# Fitting a minibinder around a tryptophan on shikimate kinase

A tryptophan sits at the start of a helix in shikimate kinase from *Mobiluncus mulieris*, just past a long loop. Its broad indole ring offered a landing place for the first and third helices of a 68-residue minibinder. All structures here were computed, so every effect on binding is a prediction rather than a measurement.

Target sequence: MMASHLALVSLPGAHLVDLARLLGERSGWPVIEVHEAADLLKADLTQPGIWVLPSNILETPVANRVEEFQVEGGRLIFVSMTWEDSWKAATAGMAPHESGLPWRATYRQLARERMRCLRKLADSEVSGNGTLAEVADRIEAEFGGKPV

Starting binder: VSRLIRRLIRKFLQGIFQGDLEPVAREVFRELNDAGRSGVSAEEAEEFLRQFAWFAARFAARRRRRRR

Predicted complex (target, then binder):
Amino acid sequence: MMASHLALVSLPGAHLVDLARLLGERSGWPVIEVHEAADLLKADLTQPGIWVLPSNILETPVANRVEEFQVEGGRLIFVSMTWEDSWKAATAGMAPHESGLPWRATYRQLARERMRCLRKLADSEVSGNGTLAEVADRIEAEFGGKPV
Amino acid sequence: VSRLIRRLIRKFLQGIFQGDLEPVAREVFRELNDAGRSGVSAEEAEEFLRQFAWFAARFAARRRRRRR
Repeated sequence: MMASHLALVSLPGAHLVDLARLLGERSGWPVIEVHEAADLLKADLTQPGIWVLPSNILETPVANRVEEFQVEGGRLIFVSMTWEDSWKAATAGMAPHESGLPWRATYRQLARERMRCLRKLADSEVSGNGTLAEVADRIEAEFGGKPV
Repeated sequence: VSRLIRRLIRKFLQGIFQGDLEPVAREVFRELNDAGRSGVSAEEAEEFLRQFAWFAARFAARRRRRRR
């Protein structure tokens, strides 16, 4: 069975929109960007497309909507990234101070906790490593849709 | 690094993952106003506030792009 509802999620800073646009170009499906997690509360979850979700979907009531999406046949994909890459994207690679306060170490702990939770919620995990084309190929292979 | 500062860093970063930056930022600021009661030196508090302002501004800019 081919899914017509895909949802992408990752850690903060994953830049999933470019990935979704490539998948949309290849599949002909619309890209549906959810800018705020609260927007999921009123979204039409039956709309076919490649949904891009914000990272903050683990908290109620938004988490319940994500589960409804999955019950209705949607596939939630965790596009994994390292906590280091997430940190670099969040800080634009320019932490304000190399020494002193444990911003980076604390971010690591929180990101690792969030990755564990996303793995549990998602239907599939696909590595975000490599080029956008390589990641798109992995997603397409996972869902049996289009040849890569 | 004082225990208070470590806790405030964690609290703020949790706000990034949960999307509640403004309430969290206000709470961080309130707790620092009591810094003399918690044994944090003025120098440590000033360094934290400088770095905190940078992170808050960084994430405020990202939020602006996402909404309007």

That tryptophan is the target's Trp103. Each design below mutated the binder and was compared with the baseline, the best design up to that point.

## Around Trp103 and its helix

Mutating glutamine 51 to methionine, in the binder's third helix, was expected to enhance affinity. The glutamine had touched the target's His97, Leu101 and Trp103 and hydrogen-bonded to the tryptophan. Methionine gave up that bond and lay against Met94 and Trp103, while binder Glu47 gained a hydrogen bond to target Ser99. A flexible, nonpolar side chain probably suited these greasy neighbors better than an amide. This design became the baseline.

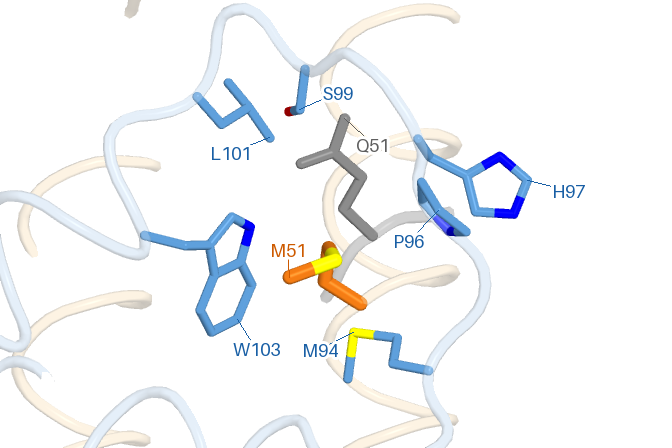
Glutamine 51 (gray) to methionine (orange), with target residues including Met94, His97, Leu101 and Trp103 in blue. Dashes in these pictures mark polar contacts in a single prediction; the text goes by what most predictions agree on, which may be fewer bonds.

In the first helix, leucine 13 to tyrosine was computed to be strongly unfavorable. Leucine had nestled against the target's Trp103, Thr106 and Tyr107. Tyrosine kept these partners, reached Trp87 and Leu110, and hydrogen-bonded to the Trp103 backbone. The extra contacts do not explain the result, though the larger ring may have crowded a spot that leucine already fitted.

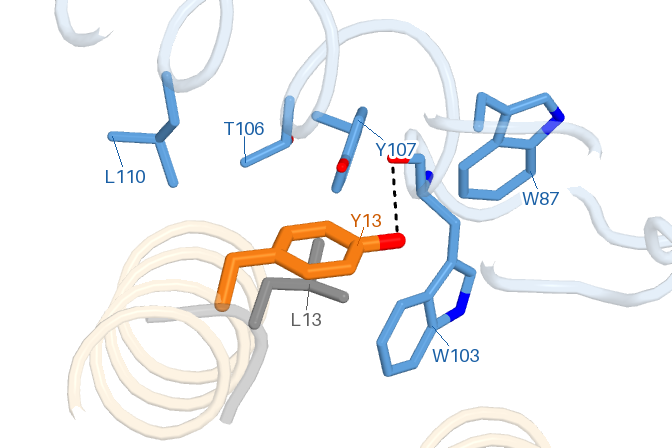
Leucine 13 to tyrosine, beside the target's Trp87, Trp103, Thr106, Tyr107 and Leu110.

One turn along, phenylalanine 17 to leucine was expected to reduce affinity. Both side chains touched the target's Pro12, Tyr107, Leu110, Ala111 and Arg114, although a backbone hydrogen bond to Ser55 disappeared. The smaller leucine plausibly filled this pocket less completely than a flat aromatic ring.

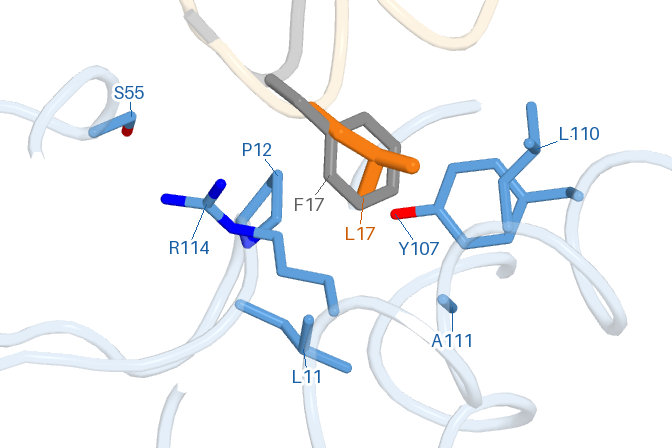
Phenylalanine 17 to leucine, among target residues including Pro12, Tyr107, Leu110 and Arg114.

## The edges of the site

Changing arginine 58 to serine, in the third helix, was computed to be unfavorable. Arginine had rested on the target's Ala90 and Ala92 and hydrogen-bonded to their backbone, whereas serine only grazed them. Backbone carbonyls near the end of a helix welcome hydrogen-bond donors, and serine was probably too short to reach them.

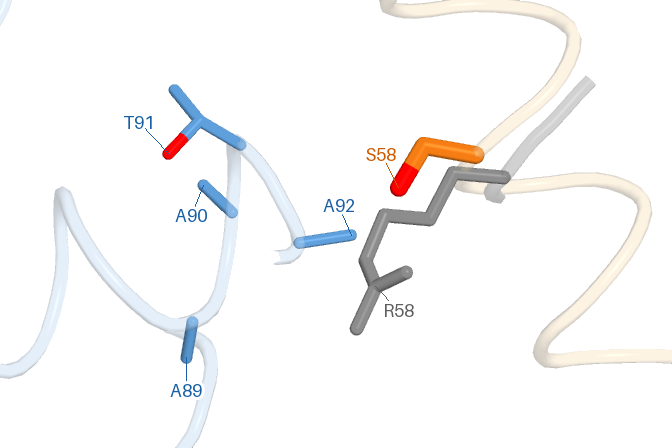
Arginine 58 to serine, next to the target's Ala89, Ala90, Thr91 and Ala92.

At the binder's N-terminus, valine 1 to aspartate left predicted affinity about the same. Valine had leaned on the target's Leu101 and Pro102. Aspartate found no lasting partner, but binder Arg6 picked up Pro102, which may have offset the loss. Valine stayed.

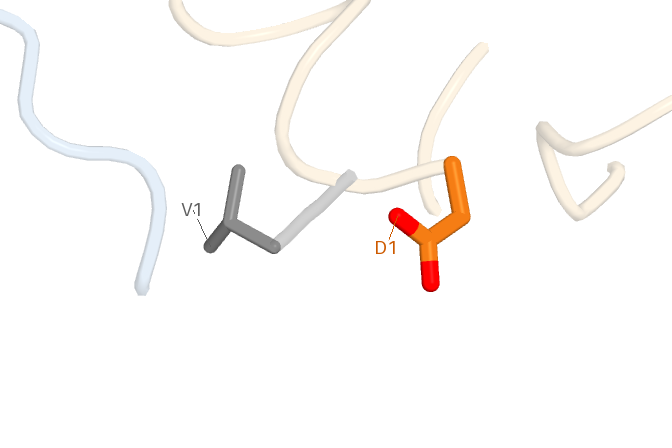
Valine 1 to aspartate, with the old binder laid onto the new pose and no target residue close enough to draw.

Together, glutamine 14 to arginine, arginine 62 to glutamate and arginine 66 to tyrosine were expected to enhance affinity. Position 14 stayed against the target's Leu110, and position 62 had no persistent contact in either form. Position 66 moved from target His35 to Val17 and Asp18, hydrogen-bonding to the aspartate. Tyrosine can cover a nonpolar surface while donating to a carboxylate, which makes it a plausible contributor, but no design isolated it. All three mutations entered the baseline.

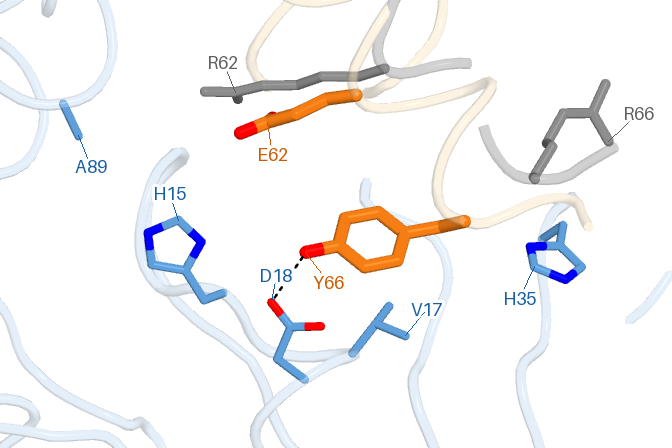
Arginine 66 to tyrosine and arginine 62 to glutamate, near target residues including Val17, Asp18 and His35.

## Across the hydrophobic face

The combination of phenylalanine 17 to isoleucine, phenylalanine 55 to tyrosine and arginine 63 to methionine was computed to be unfavorable. Isoleucine lost touch with the target's Ala111. Phe55 had spanned target Trp87, Ala90, Thr91 and Trp103, but tyrosine merely brushed Ala90, perhaps because its hydroxyl was hard to bury. Methionine could not keep the salt bridge to target Glu36. Any of these losses could have mattered.

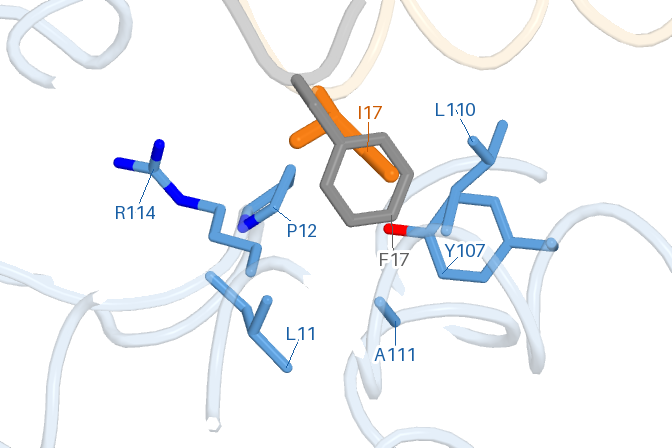
Phenylalanine 17 to isoleucine, with the target's Pro12, Tyr107, Leu110, Ala111 and Arg114.

Pairing isoleucine 9 to arginine with arginine 58 to glutamine was expected to reduce affinity. Isoleucine had sat against the target's Pro102, Trp103 and Thr106. Arginine kept the first two and hydrogen-bonded to Thr106, but binder Val1 and Ile5 came away from the target's loop. Gln58, meanwhile, lacked the old hydrogen bonds to the target backbone at Ala89 and Ala92. The cost could have come from either position.

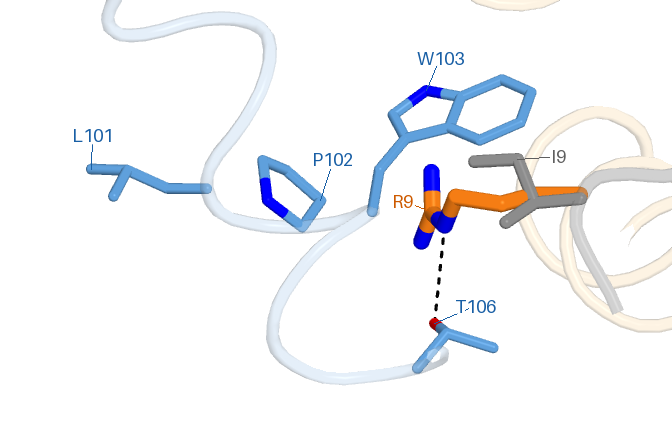
Isoleucine 9 to arginine, beside the target's Leu101, Pro102, Trp103 and Thr106.

A design with leucine 13 to phenylalanine, glutamine 18 to histidine and tyrosine 66 to lysine was computed to be highly unfavorable. Phenylalanine added contact with the target's Leu110, as tyrosine had at this position, and may likewise have been too bulky. Histidine stayed near target Asn56 and Glu59 but lost the hydrogen bond to Glu59. Lysine gave up the hold on target Asp18 and only skimmed Val17, Glu33 and His35. The three effects could not be separated.

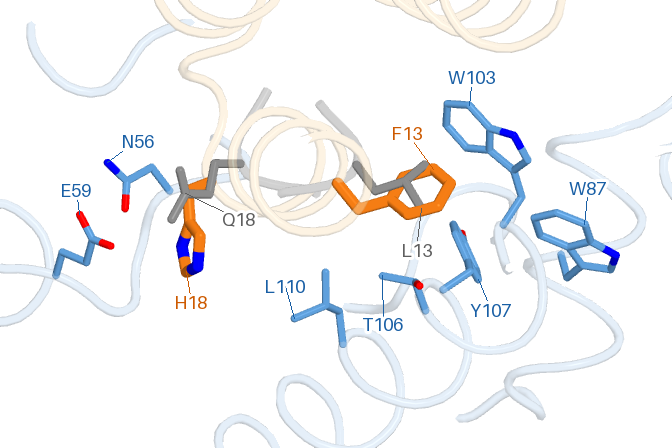
Leucine 13 to phenylalanine and glutamine 18 to histidine, with target residues including Asn56, Glu59, Trp103 and Leu110.

Arginine 10 to leucine, leucine 13 to methionine and arginine 58 to leucine were jointly expected to reduce affinity sharply. Methionine kept the same partners as Leu13. The new leucines made nonpolar contacts but could not replace the arginines' hydrogen bonds, from position 10 to the target's Gln109 and from position 58 to the backbone of Ala89 and Ala92. Stripping donors from the rim may have hurt, although methionine could also have fitted less well.

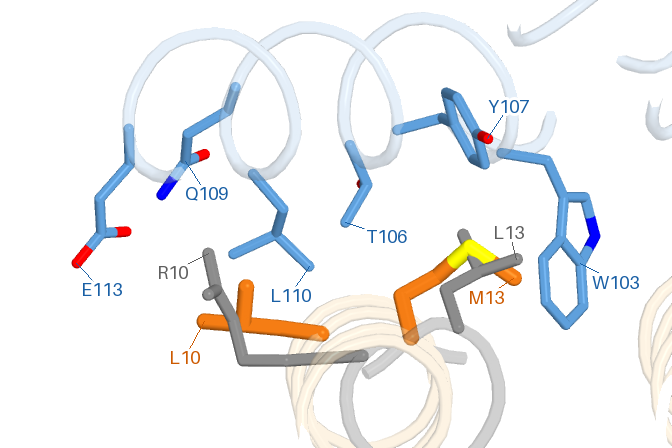
Leucine 13 to methionine and arginine 10 to leucine, along target residues including Trp103, Thr106, Gln109 and Leu110.

When isoleucine 9 to arginine was combined with phenylalanine 17 to leucine, the computed effect was unfavorable. Arg9 again hydrogen-bonded to the target's Thr106, and the binder's N-terminus again lost Leu101 and Pro102. Leu17 kept the pocket's partners with a smaller side chain. Since that mutation had been unfavorable alone, the arginine's own share remained uncertain.

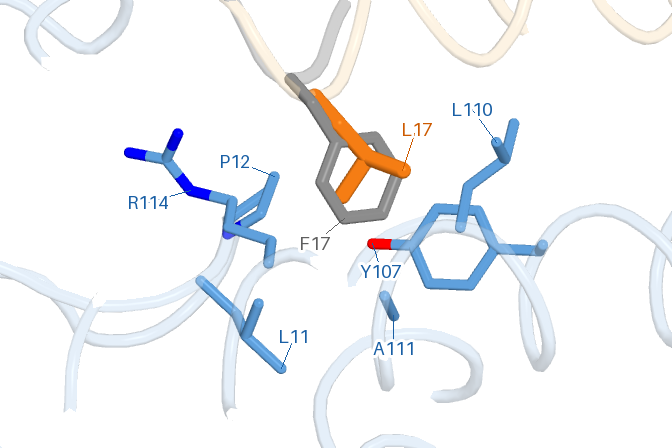
Phenylalanine 17 to leucine, shown with the target's Pro12, Tyr107, Leu110, Ala111 and Arg114.

A large drop in affinity was expected for phenylalanine 12 to arginine together with arginine 14 to isoleucine. Position 12 still touched the target's Trp103 and position 14 still touched Leu110, so the local partners explain little. A charged side chain may have been a poor substitute for a ring beside the indole. Farther away, binder Tyr66 lost its hydrogen bond to target Asp18, and binder Arg67 its salt bridge to Glu36.

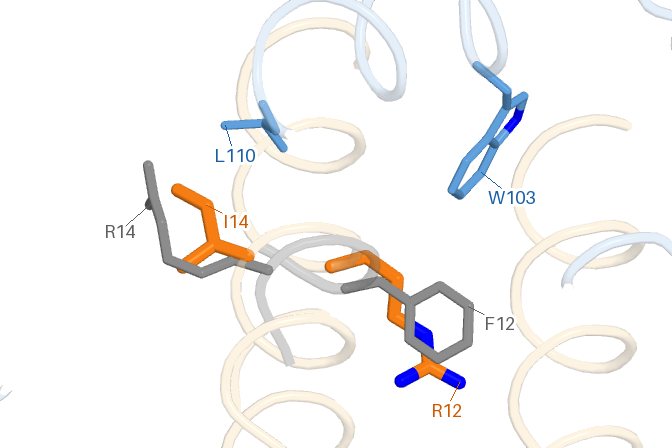
Phenylalanine 12 to arginine and arginine 14 to isoleucine, by the target's Trp103 and Leu110.

On its own, phenylalanine 17 to asparagine was computed to be very unfavorable. Asparagine touched only the target's Pro12, abandoning Tyr107, Leu110, Ala111 and Arg114, and binder Phe59 also lost its grip on Pro12 and Ala90. Alongside the milder penalty for leucine, this suggested that the pocket needs both bulk and nonpolar character.

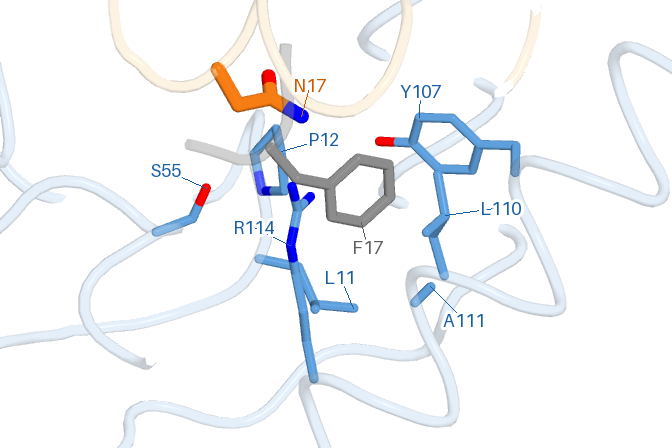
Phenylalanine 17 to asparagine, with target residues including Pro12, Tyr107, Leu110 and Arg114.

## The polar rim and the long loop

Glutamine 18 to asparagine, made with alanine 56 to valine, was expected to enhance affinity. The shorter amide kept its contact with the target's Asn56 and its hydrogen bond to Glu59, though a backbone hydrogen bond to Asn56 was lost. Binder position 56 had no stable target contact before or after, while binder Met51 newly reached target Trp87. A subtle repacking is possible, but the contacts do not clearly explain the gain. Both mutations joined the baseline.

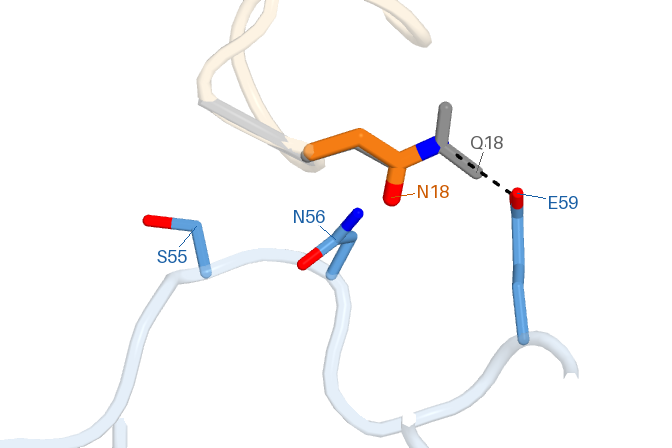
Glutamine 18 to asparagine, near the target's Ser55, Asn56 and Glu59.

Swapping arginine 63 to lysine was computed to be roughly neutral. Both formed a salt bridge with the target's Glu36, so either positive side chain appeared to serve. The baseline kept arginine.

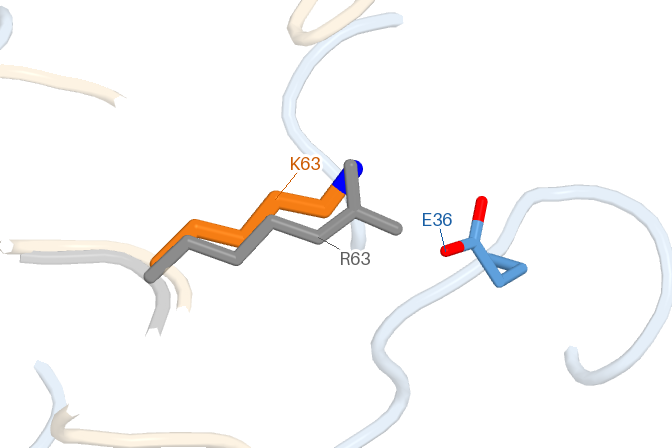
Arginine 63 to lysine, opposite the target's Glu36.

Little change in affinity was expected from tryptophan 54 to glycine with arginine 58 to glutamine. The tryptophan had covered the target's Thr91 through Met94 and hydrogen-bonded to the Ala90 backbone, whereas glycine scarcely reached Met94. However, binder Phe55 gained Met94, and Gln58 now hydrogen-bonded to the backbone of target Ala89 and Gly93. These contacts may have compensated for the missing ring. Neither mutation was kept.

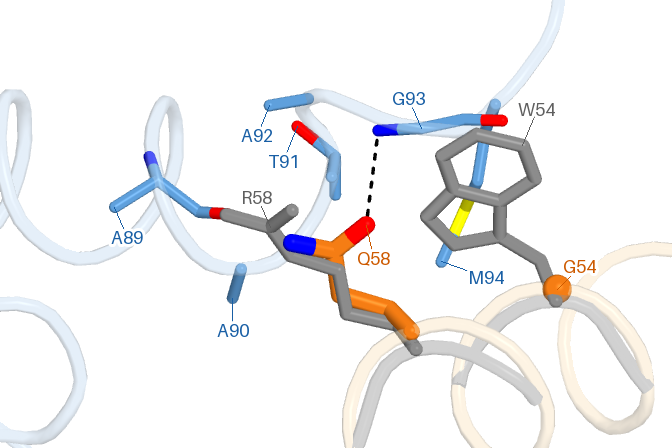
Tryptophan 54 to glycine and arginine 58 to glutamine, along the target's Ala89 through Met94.

For glutamate 47 to aspartate, computed affinity was essentially unchanged. The shorter acid still lay against the target's Ser99 and Leu101 and hydrogen-bonded to Ser99 and the Gly100 backbone. The loop seemed to accept either length, and glutamate remained.

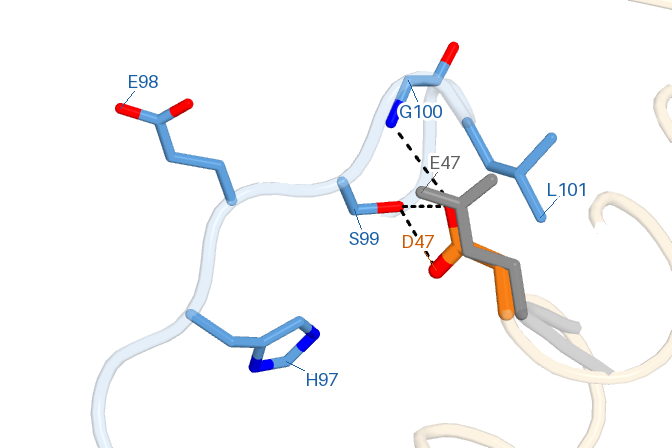
Glutamate 47 to aspartate, beside the target's loop from His97 to Leu101.

## What this target wants

The best design was the baseline that added Asn18 and Val56 to Met51, Arg14, Glu62 and Tyr66. It was computed to be far more favorable than the starting binder, with a confidently predicted interface.

Final binder: VSRLIRRLIRKFLRGIFNGDLEPVAREVFRELNDAGRSGVSAEEAEEFLRMFAWFVARFAAERRRYRR

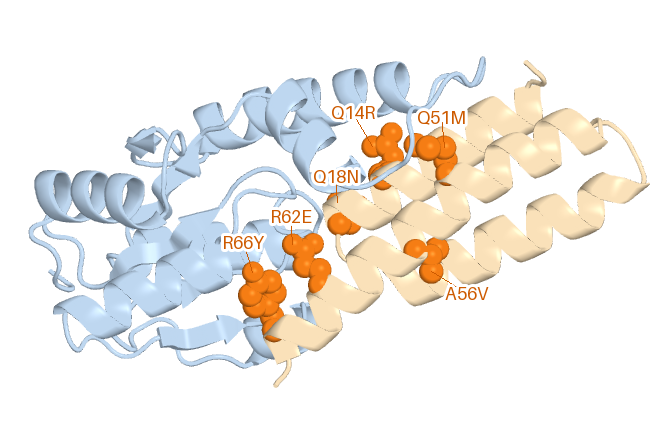
The final complex, with the target in pale blue, the binder in pale orange and the side chains that differ from the start as orange spheres.

The predictions favored a nonpolar collar around the target's Trp103, built from binder Ile9, Phe12, Leu13, Phe48, Met51 and Phe55, and a phenylalanine at binder position 17 for the pocket between target Pro12 and Arg114. Single mutations gave the clearest support to methionine at 51, leucine at 13 and phenylalanine at 17.

At the rim, they favored a donor at binder position 58 long enough to reach the target backbone near Ala89. The best design also placed an amide at 18 by target Glu59, a tyrosine at 66 by Asp18, a positive charge at 63 by Glu36 and an acid at 47 by Ser99, with the last two tolerating conservative swaps.

The predictions argued against a bulky ring at binder position 13, a smaller or polar side chain at 17 and serine at 58. Less certainly, since those mutations came in combinations, they also argued against arginine at 9 or 12 and tyrosine at 55.